The target is a phage replication initiation protein of the NGO0469 family from Flavonifractor plautii, and the stretch used here may be only one domain of it: APIEPGAYPARCVGVVDLGIQHNDYNNKDQEKVRLIFELPTERVQGDGEDKPRWLSKPYTASLHEKSTLRHDLDAWRGKPFTKEELAGFDLANVINAPCLLTVVNQESKNGGTYSKIAGISKPMKGMDVPPLENEPIQ
The binder is a nanobody of 113 residues, numbered straight along the chain, and its starting sequence was: QVQLVESGGGLVQPGRSLRLSCAASGYSIRLTFAAWYRQAPGKQRELVASIDVFDRTWYADSVKGRFTISRDNGKNTVYLQMNSLKPEDTAVYYCNVGDKVYWGQGTQVTVSS

Modelled complex:
Amino acid sequence: APIEPGAYPARCVGVVDLGIQHNDYNNKDQEKVRLIFELPTERVQGDGEDKPRWLSKPYTASLHEKSTLRHDLDAWRGKPFTKEELAGFDLANVINAPCLLTVVNQESKNGGTYSKIAGISKPMKGMDVPPLENEPIQ
Amino acid sequence: QVQLVESGGGLVQPGRSLRLSCAASGYSIRLTFAAWYRQAPGKQRELVASIDVFDRTWYADSVKGRFTISRDNGKNTVYLQMNSLKPEDTAVYYCNVGDKVYWGQGTQVTVSS
Repeated sequence: APIEPGAYPARCVGVVDLGIQHNDYNNKDQEKVRLIFELPTERVQGDGEDKPRWLSKPYTASLHEKSTLRHDLDAWRGKPFTKEELAGFDLANVINAPCLLTVVNQESKNGGTYSKIAGISKPMKGMDVPPLENEPIQ
Repeated sequence: QVQLVESGGGLVQPGRSLRLSCAASGYSIRLTFAAWYRQAPGKQRELVASIDVFDRTWYADSVKGRFTISRDNGKNTVYLQMNSLKPEDTAVYYCNVGDKVYWGQGTQVTVSS
């Protein structure tokens, strides 16, 4: 079920390599990655347990300055990364980093509504994001 | 190849301070996750403080306001400044870098009333 649109504290719980995928829109093969976030304030029931909701966002696996991934990383940090900082940067290093997620509802063409991550930014001043409840995924 | 060398532990009276250091070799701590855990006898290891890739810090409620995690990229070293120490802080403190990937051998902190 979708959650109410708004801003949510979260931590990255996973960075999953999706491999090379064909993009029919631009007829290119692109490496993809999915970042997974745990939202401690949004609870779901799983196997009789109260668990935090997860949301994810796929990206083309590119750190080019104009990429969506690069934009989100800079906003998450709260300032741009330099070229030197990104040389050899391991994206898995963002696991366990807290953030503020902007969540919106999006209607699918099949009539349903789902929650979508619209933005990732640094935590608000004074915000305490609890440690991950689940083991990280790589 | 990767080594974490912890130092700065010891026996201190309540209310005093200690600074723990974790010097890394063979692994750069720049733009990484680093943390301090502690384990008291008969208890499970617990996360005390962390500093993430973006230099955002987190502290357990029991130490918030008294402990400060930091890092010095030039010395490739992670620190834990421990102020206003209490007997409840007595534990072996472990340095972790790479989010549970690399661990030090631990340093004993004993706060004796």

The nanobody was placed over a mixed patch of the target. Helices supplied W76, R77, E85, N93 and V94, a strand supplied N96, A97 and P98, and loops supplied F81, F89, K122, P123, D128, P131 and E135. The patch therefore offered greasy and aromatic surface, exposed backbone, and separate charged spots.

In the starting design, the binder's first loop placed L31 against F81, E85 and F89 of the target, and F33 against N96. The second loop carried D52, V53, F54, R56 and W58. F54 lay against target residues W76, R77, F81 and A97, while W58 hydrogen-bonded to D128 and rested on P131. In the third loop were D99, beside N96, and K100, paired with the acid E135. From the framework, K64 formed a salt bridge with D128, while D61 sat uncomfortably near that same acid. The structures and the effects on binding all come from computer prediction; they are plausible estimates, and nothing here was measured.

The first round tested D99G in the binder's third loop, where D99 had rested against target residue N96. The modelled interaction got much weaker, so the starting sequence remained the working design. The model could not settle on a placement for this variant, leaving no new contacts to read. Glycine has no side chain to offer N96, which may be part of the reason.

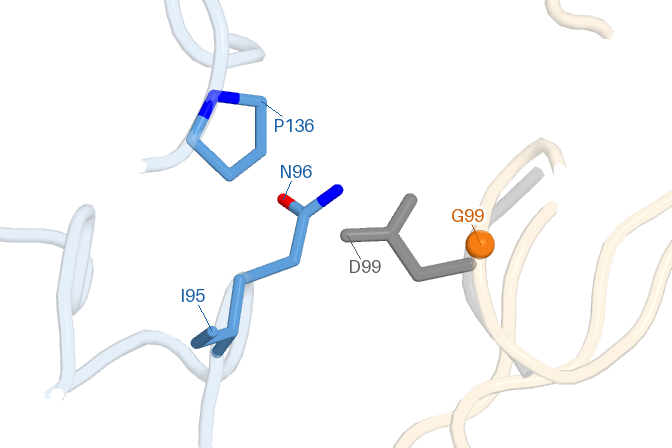
D99G, with the old side chain gray, the new one orange and target residues I95, N96 and P136 blue, laid onto the earlier design's pose. These views use one predicted model apiece and draw its polar contacts as dashes; some don't hold up in repeat predictions, and the text doesn't count them.

Next came D52I in the second loop. D52 had touched A97 and P98 on the target's strand. With isoleucine there, the predicted interaction weakened greatly, and the change was dropped. Again no dependable placement emerged. Isoleucine gives up the acid's charge and polarity, a likely cost, although the earlier contacts showed no charged partner for D52.

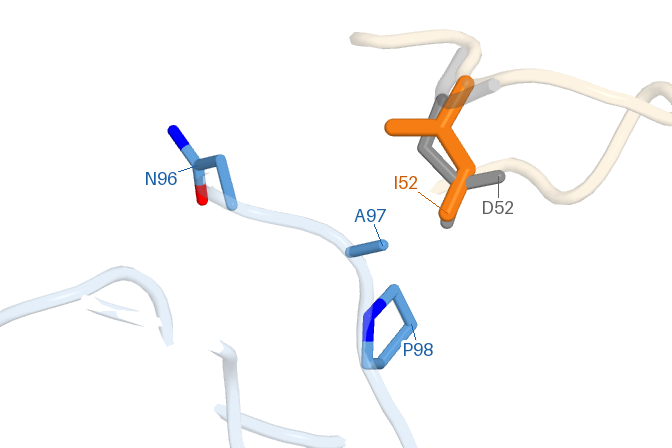
D52I beside target residues A97, P98 and N96, laid onto the earlier design's pose.

The third round took the neighbouring residue, V53, and made the change V53T. The valine had been set against F89, N93 and V94 of the target. The modelled interaction became much weaker, and V53 stayed. The variant's position was too uncertain to give contacts. Threonine is close to valine in size but carries a hydroxyl, so added polarity beside F89 and V94 is the probable problem.

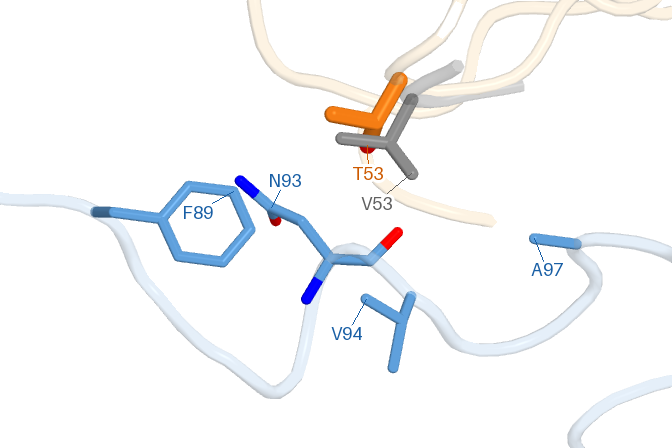
V53T near target residues F89, N93, V94 and A97, laid onto the earlier design's pose.

K100H altered the third loop's charged contact, the salt bridge from the binder's K100 to the target's E135. The model predicted a much weaker interaction, and lysine was kept. No reliable arrangement was found for the histidine. It is shorter than lysine and usually mostly uncharged at neutral pH, so it was probably a poorer partner for an acid.

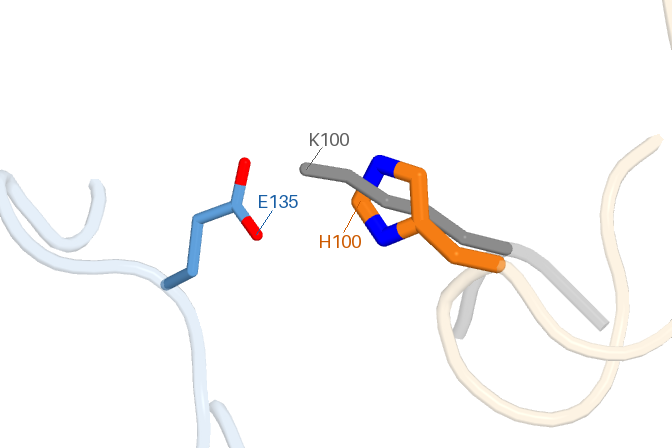
K100H and target residue E135.

In round five the change was F33L, in the first loop, where F33 had lain against target residue N96. The computed interaction weakened by a large margin, and the working design was still the starting sequence. Here too the model gave no trustworthy placement. Leucine is greasy but lacks an aromatic ring, and that missing flat surface may have mattered.

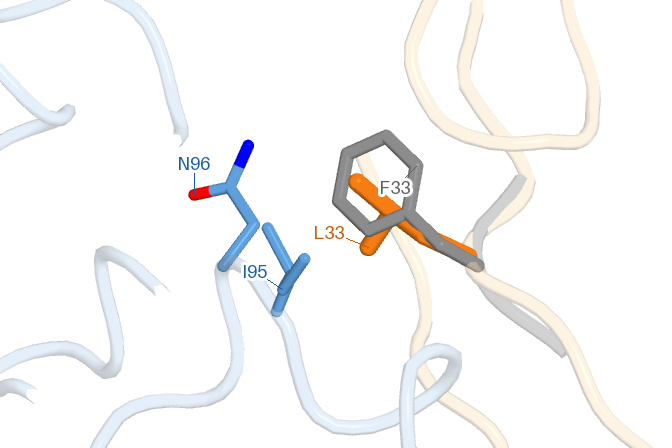
F33L with target residues N96 and I95, laid onto the earlier design's pose.

Position 99 was then revisited with D99N. The aspartate's only listed contact was with the target's N96. This time the modelled interaction got much stronger, and N99 was carried forward in the working design. The new asparagine hydrogen-bonded to N96 and to the backbone of I95, and also touched the I95 side of the surface. Elsewhere, the K64 salt bridge with D128 disappeared. A neutral amide can both give and take hydrogen bonds, which probably suited this polar spot better than a negative charge.

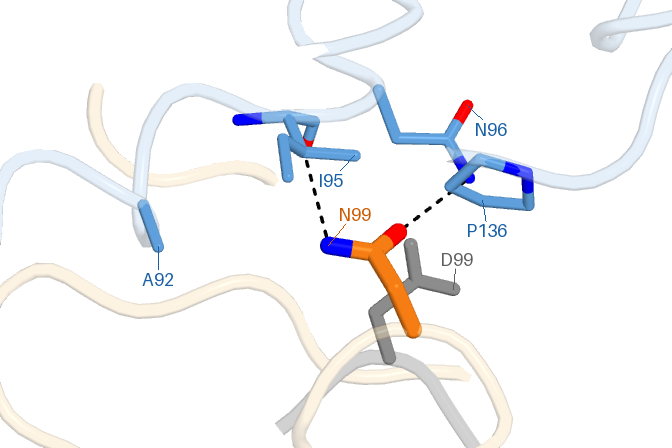
D99N among target residues A92, I95, N96 and P136.

With N99 in place, round seven tried F33P. F33 still rested on the target's N96. The predicted interaction became weaker, so phenylalanine was retained. P33 met N93 instead of N96; the binder's T32 lost its touch on N93, while K64 regained its salt bridge with D128. That regained bridge did not make up the difference. Loss of the aromatic ring is again a plausible cause.

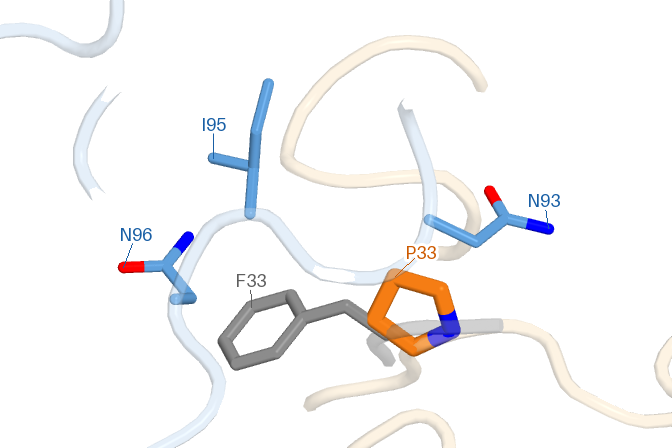
F33P and target residues N93, I95 and N96.

V53D returned to the second loop, where V53 was in contact with target residues F89, N93 and V94. The modelled interaction weakened severely, and the valine stayed. The model could not place this variant with confidence. A negative charge facing largely greasy surface is a likely reason.

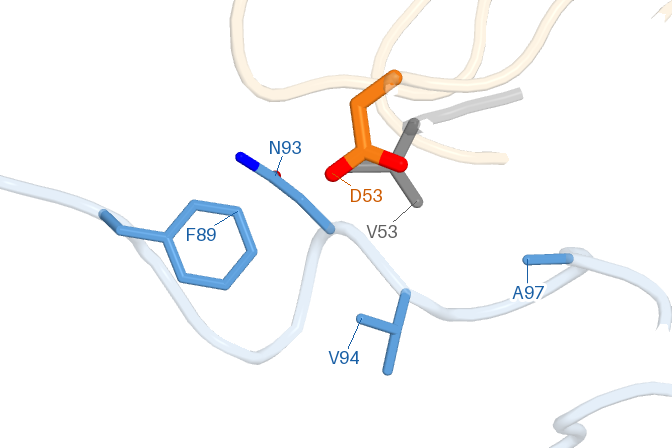
V53D near target residues F89, N93, V94 and A97, laid onto the earlier design's pose.

The ninth round changed R56Y. This second-loop arginine had hydrogen-bonded through its side chain to the backbone of the target's W76 and R77, and had lain along K122 and P123. The computed interaction got stronger, and Y56 joined N99 in the working design. Tyrosine kept both backbone hydrogen bonds and the contacts with K122 and P123, and added P98. F54 of the binder gained V94, while T32 lost N93 and N99 lost its packing on I95. A ring that suits proline surface and a hydroxyl that can hydrogen-bond may explain the gain.

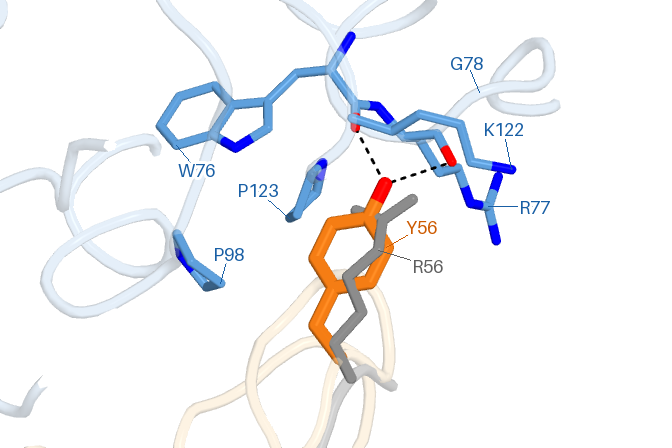
R56Y among target residues W76, R77, G78, P98, K122 and P123.

Round ten made the change D52S. In the working design, D52 now rested on the target's A97 alone. The predicted interaction became much weaker, and aspartate was kept. S52 still touched A97, but nearby V53 lost F89 and F54 lost A97. Like isoleucine before it, serine removed the negative charge; the contacts do not show what that charge was doing.

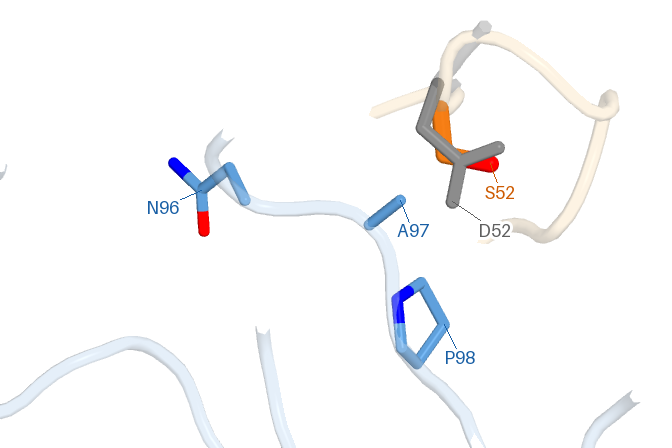
D52S and target residues N96, A97 and P98.

I29V followed in the first loop, at a residue with no lasting contact with the target. The modelled interaction was essentially unchanged, and I29 remained. V29 made no steady contact either, though N99 now lay against the target's N96. Exchanging one greasy side chain for a slightly smaller one, away from the target, would be expected to matter little.

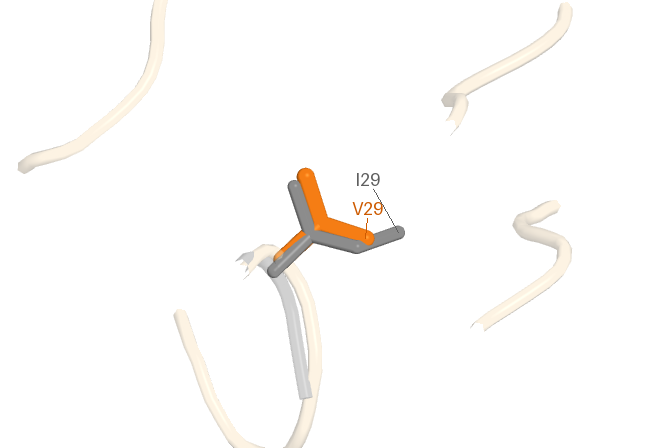
I29V, where no target residue is close enough to be drawn.

Another change at position 33 was F33S, replacing the phenylalanine that lay on target residue N96. The predicted interaction got weaker, and F33 was kept. S33 had no steady contact with the target at all. Serine is small and has no ring, so it probably could not cover the surface that phenylalanine did.

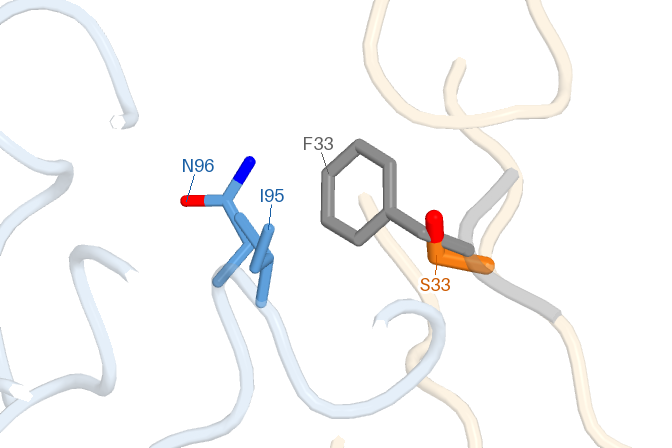
F33S with target residues I95 and N96.

Round thirteen tested Y56Q. Y56 was hydrogen-bonding to the backbone of the target's W76 and R77 and resting on P98, K122 and P123. Glutamine made the modelled interaction weaker, and tyrosine stayed in the working design. Q56 hydrogen-bonded to the backbone of P98 instead and kept P98 and P123 but not K122. N99 regained I95, and F54 lost V94. Glutamine can hydrogen-bond but has no aromatic face, the likely shortfall.

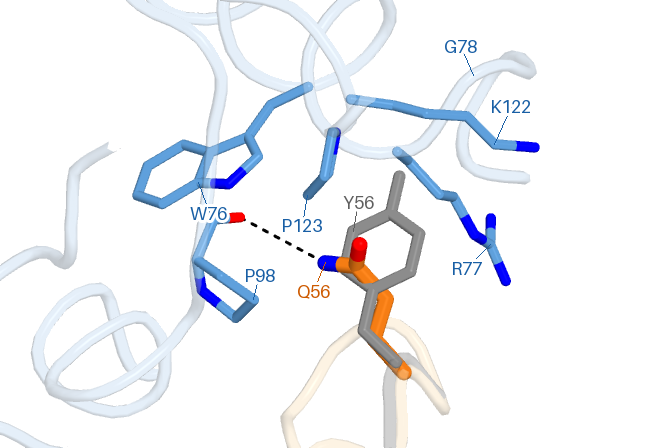
Y56Q among target residues W76, R77, G78, P98, K122 and P123.

V53Y put a large aromatic residue where V53 had met the target's F89, N93 and V94. The computed interaction stayed about level, so valine was left in place. Y53 reached F81, F89 and N93 but gave up V94. N99 gained P136, whereas L31 lost E85, F89 and its backbone hydrogen bond to N93. New aromatic contact may have been offset by those losses.

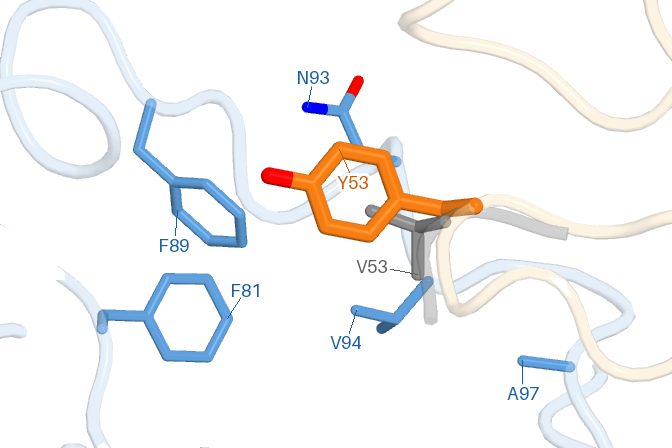
V53Y near target residues F81, F89, N93, V94 and A97.

In T32V, the first-loop threonine had made only a marginal contact with the target's N93. The modelled interaction showed no real change, and T32 was retained. V32 pressed more firmly on N93, and N99 regained I95. A greasy side chain may gain little from polar asparagine.

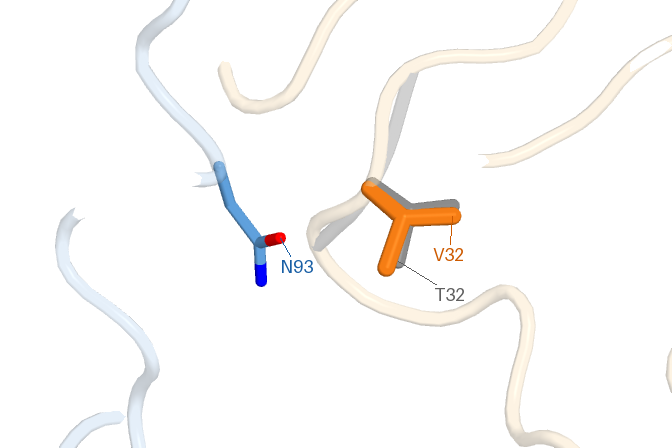
T32V and target residue N93.

Round sixteen was Y56S, at the tyrosine that held the backbone of target residues W76 and R77 and covered P98, K122 and P123. The predicted interaction weakened, and Y56 stayed. S56 kept only P98. N99 again met I95, while F54 lost V94. Serine can hydrogen-bond, but is probably too small to cover this area.

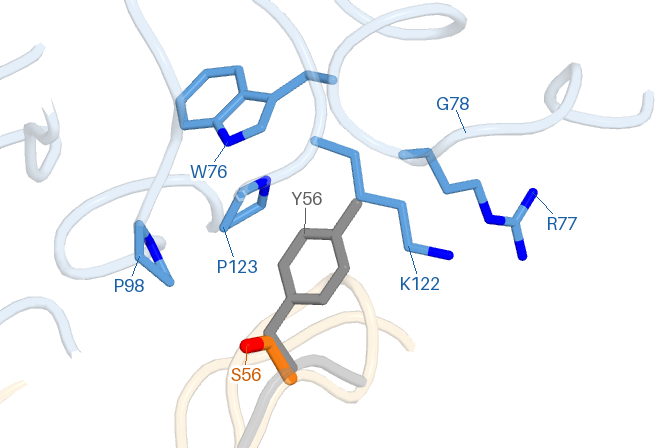
Y56S among target residues W76, R77, G78, P98, K122 and P123.

L31I concerned the leucine that touched the target's F81, E85 and F89, with its own backbone hydrogen-bonded to N93. The modelled interaction became weaker, and leucine was kept. I31 held F89 and the backbone hydrogen bond but lost F81 and E85, although N99 gained I95. The two side chains are equally greasy, so the different branching is the likelier cause.

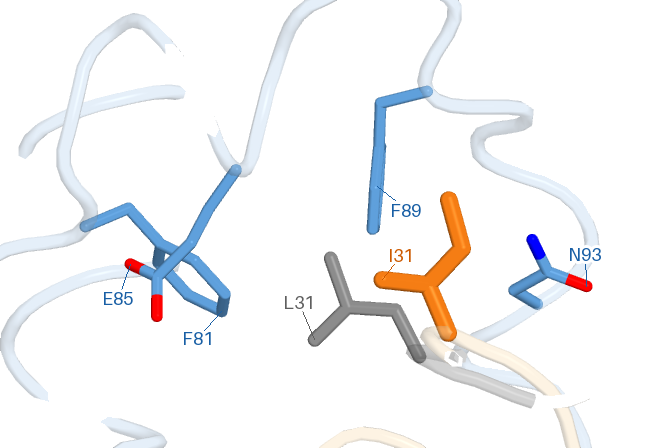
L31I near target residues F81, E85, F89 and N93.

W58K replaced the second-loop tryptophan that hydrogen-bonded to the target's D128 and lay on P131. The computed interaction weakened greatly, and W58 stayed. No dependable placement was available for K58. Lysine's positive charge might have seemed a match for D128, but it lacks tryptophan's broad aromatic surface, whose loss probably cost more.

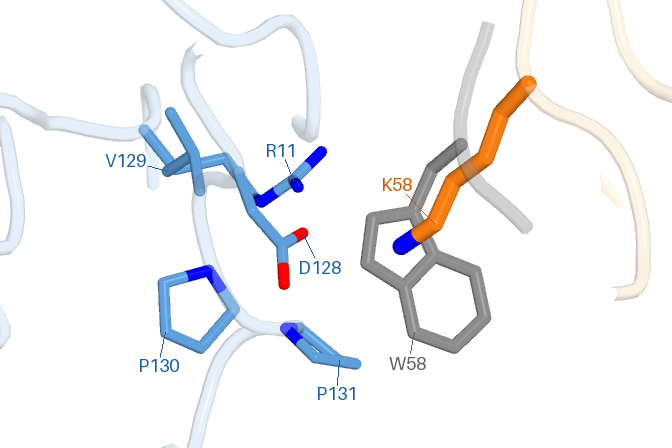
W58K with target residues R11, D128, V129, P130 and P131.

The best design overall was the working design with two changes from the start, D99N and R56Y, and its modelled interaction was much stronger than the starting design's: QVQLVESGGGLVQPGRSLRLSCAASGYSIRLTFAAWYRQAPGKQRELVASIDVFDYTWYADSVKGRFTISRDNGKNTVYLQMNSLKPEDTAVYYCNVGNKVYWGQGTQVTVSS

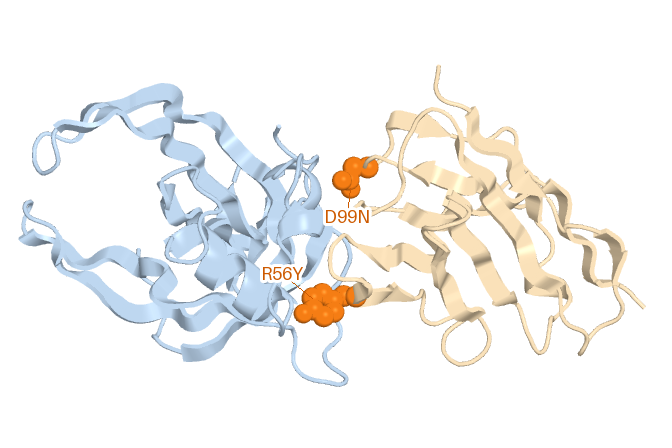
The whole final complex, with the target pale blue, the binder pale orange, and the side chains that differ from the start shown as orange spheres.

For this target, the predictions favored a binder whose three loops did different jobs. At position 99, a neutral, hydrogen-bonding asparagine facing the target's N96 was preferred over both aspartate and glycine. At 56, tyrosine was the best of the four residues tried: it combined hydrogen bonds to the backbone of W76 and R77 with cover for P98, K122 and P123. Arginine could make the same hydrogen bonds but came second to it, while glutamine and serine also fell short of tyrosine.

The greasy and aromatic positions had little freedom. F33 outperformed leucine, proline and serine, which points to a need for an aromatic ring. L31 was preferred to isoleucine beside F81, E85 and F89. Position 53 accepted valine or tyrosine about equally, but threonine and aspartate did badly, so polar or charged replacements of modest size look risky there. W58 was strongly preferred to lysine near D128 and P131, even though lysine carries the opposite charge to D128.

Charge still mattered in places. K100 opposite E135 was much better than histidine, and D52 was much better than isoleucine or serine, for reasons the contacts leave open. Positions 29 and 32 tolerated valine with little effect. D61, close to the like-charged D128, was never varied, so whether relieving that clash would help remains an open question. F54, which covers W76, R77, F81, V94 and A97 in the final model, was not varied either; its broad contact suggests caution, but its importance is untested.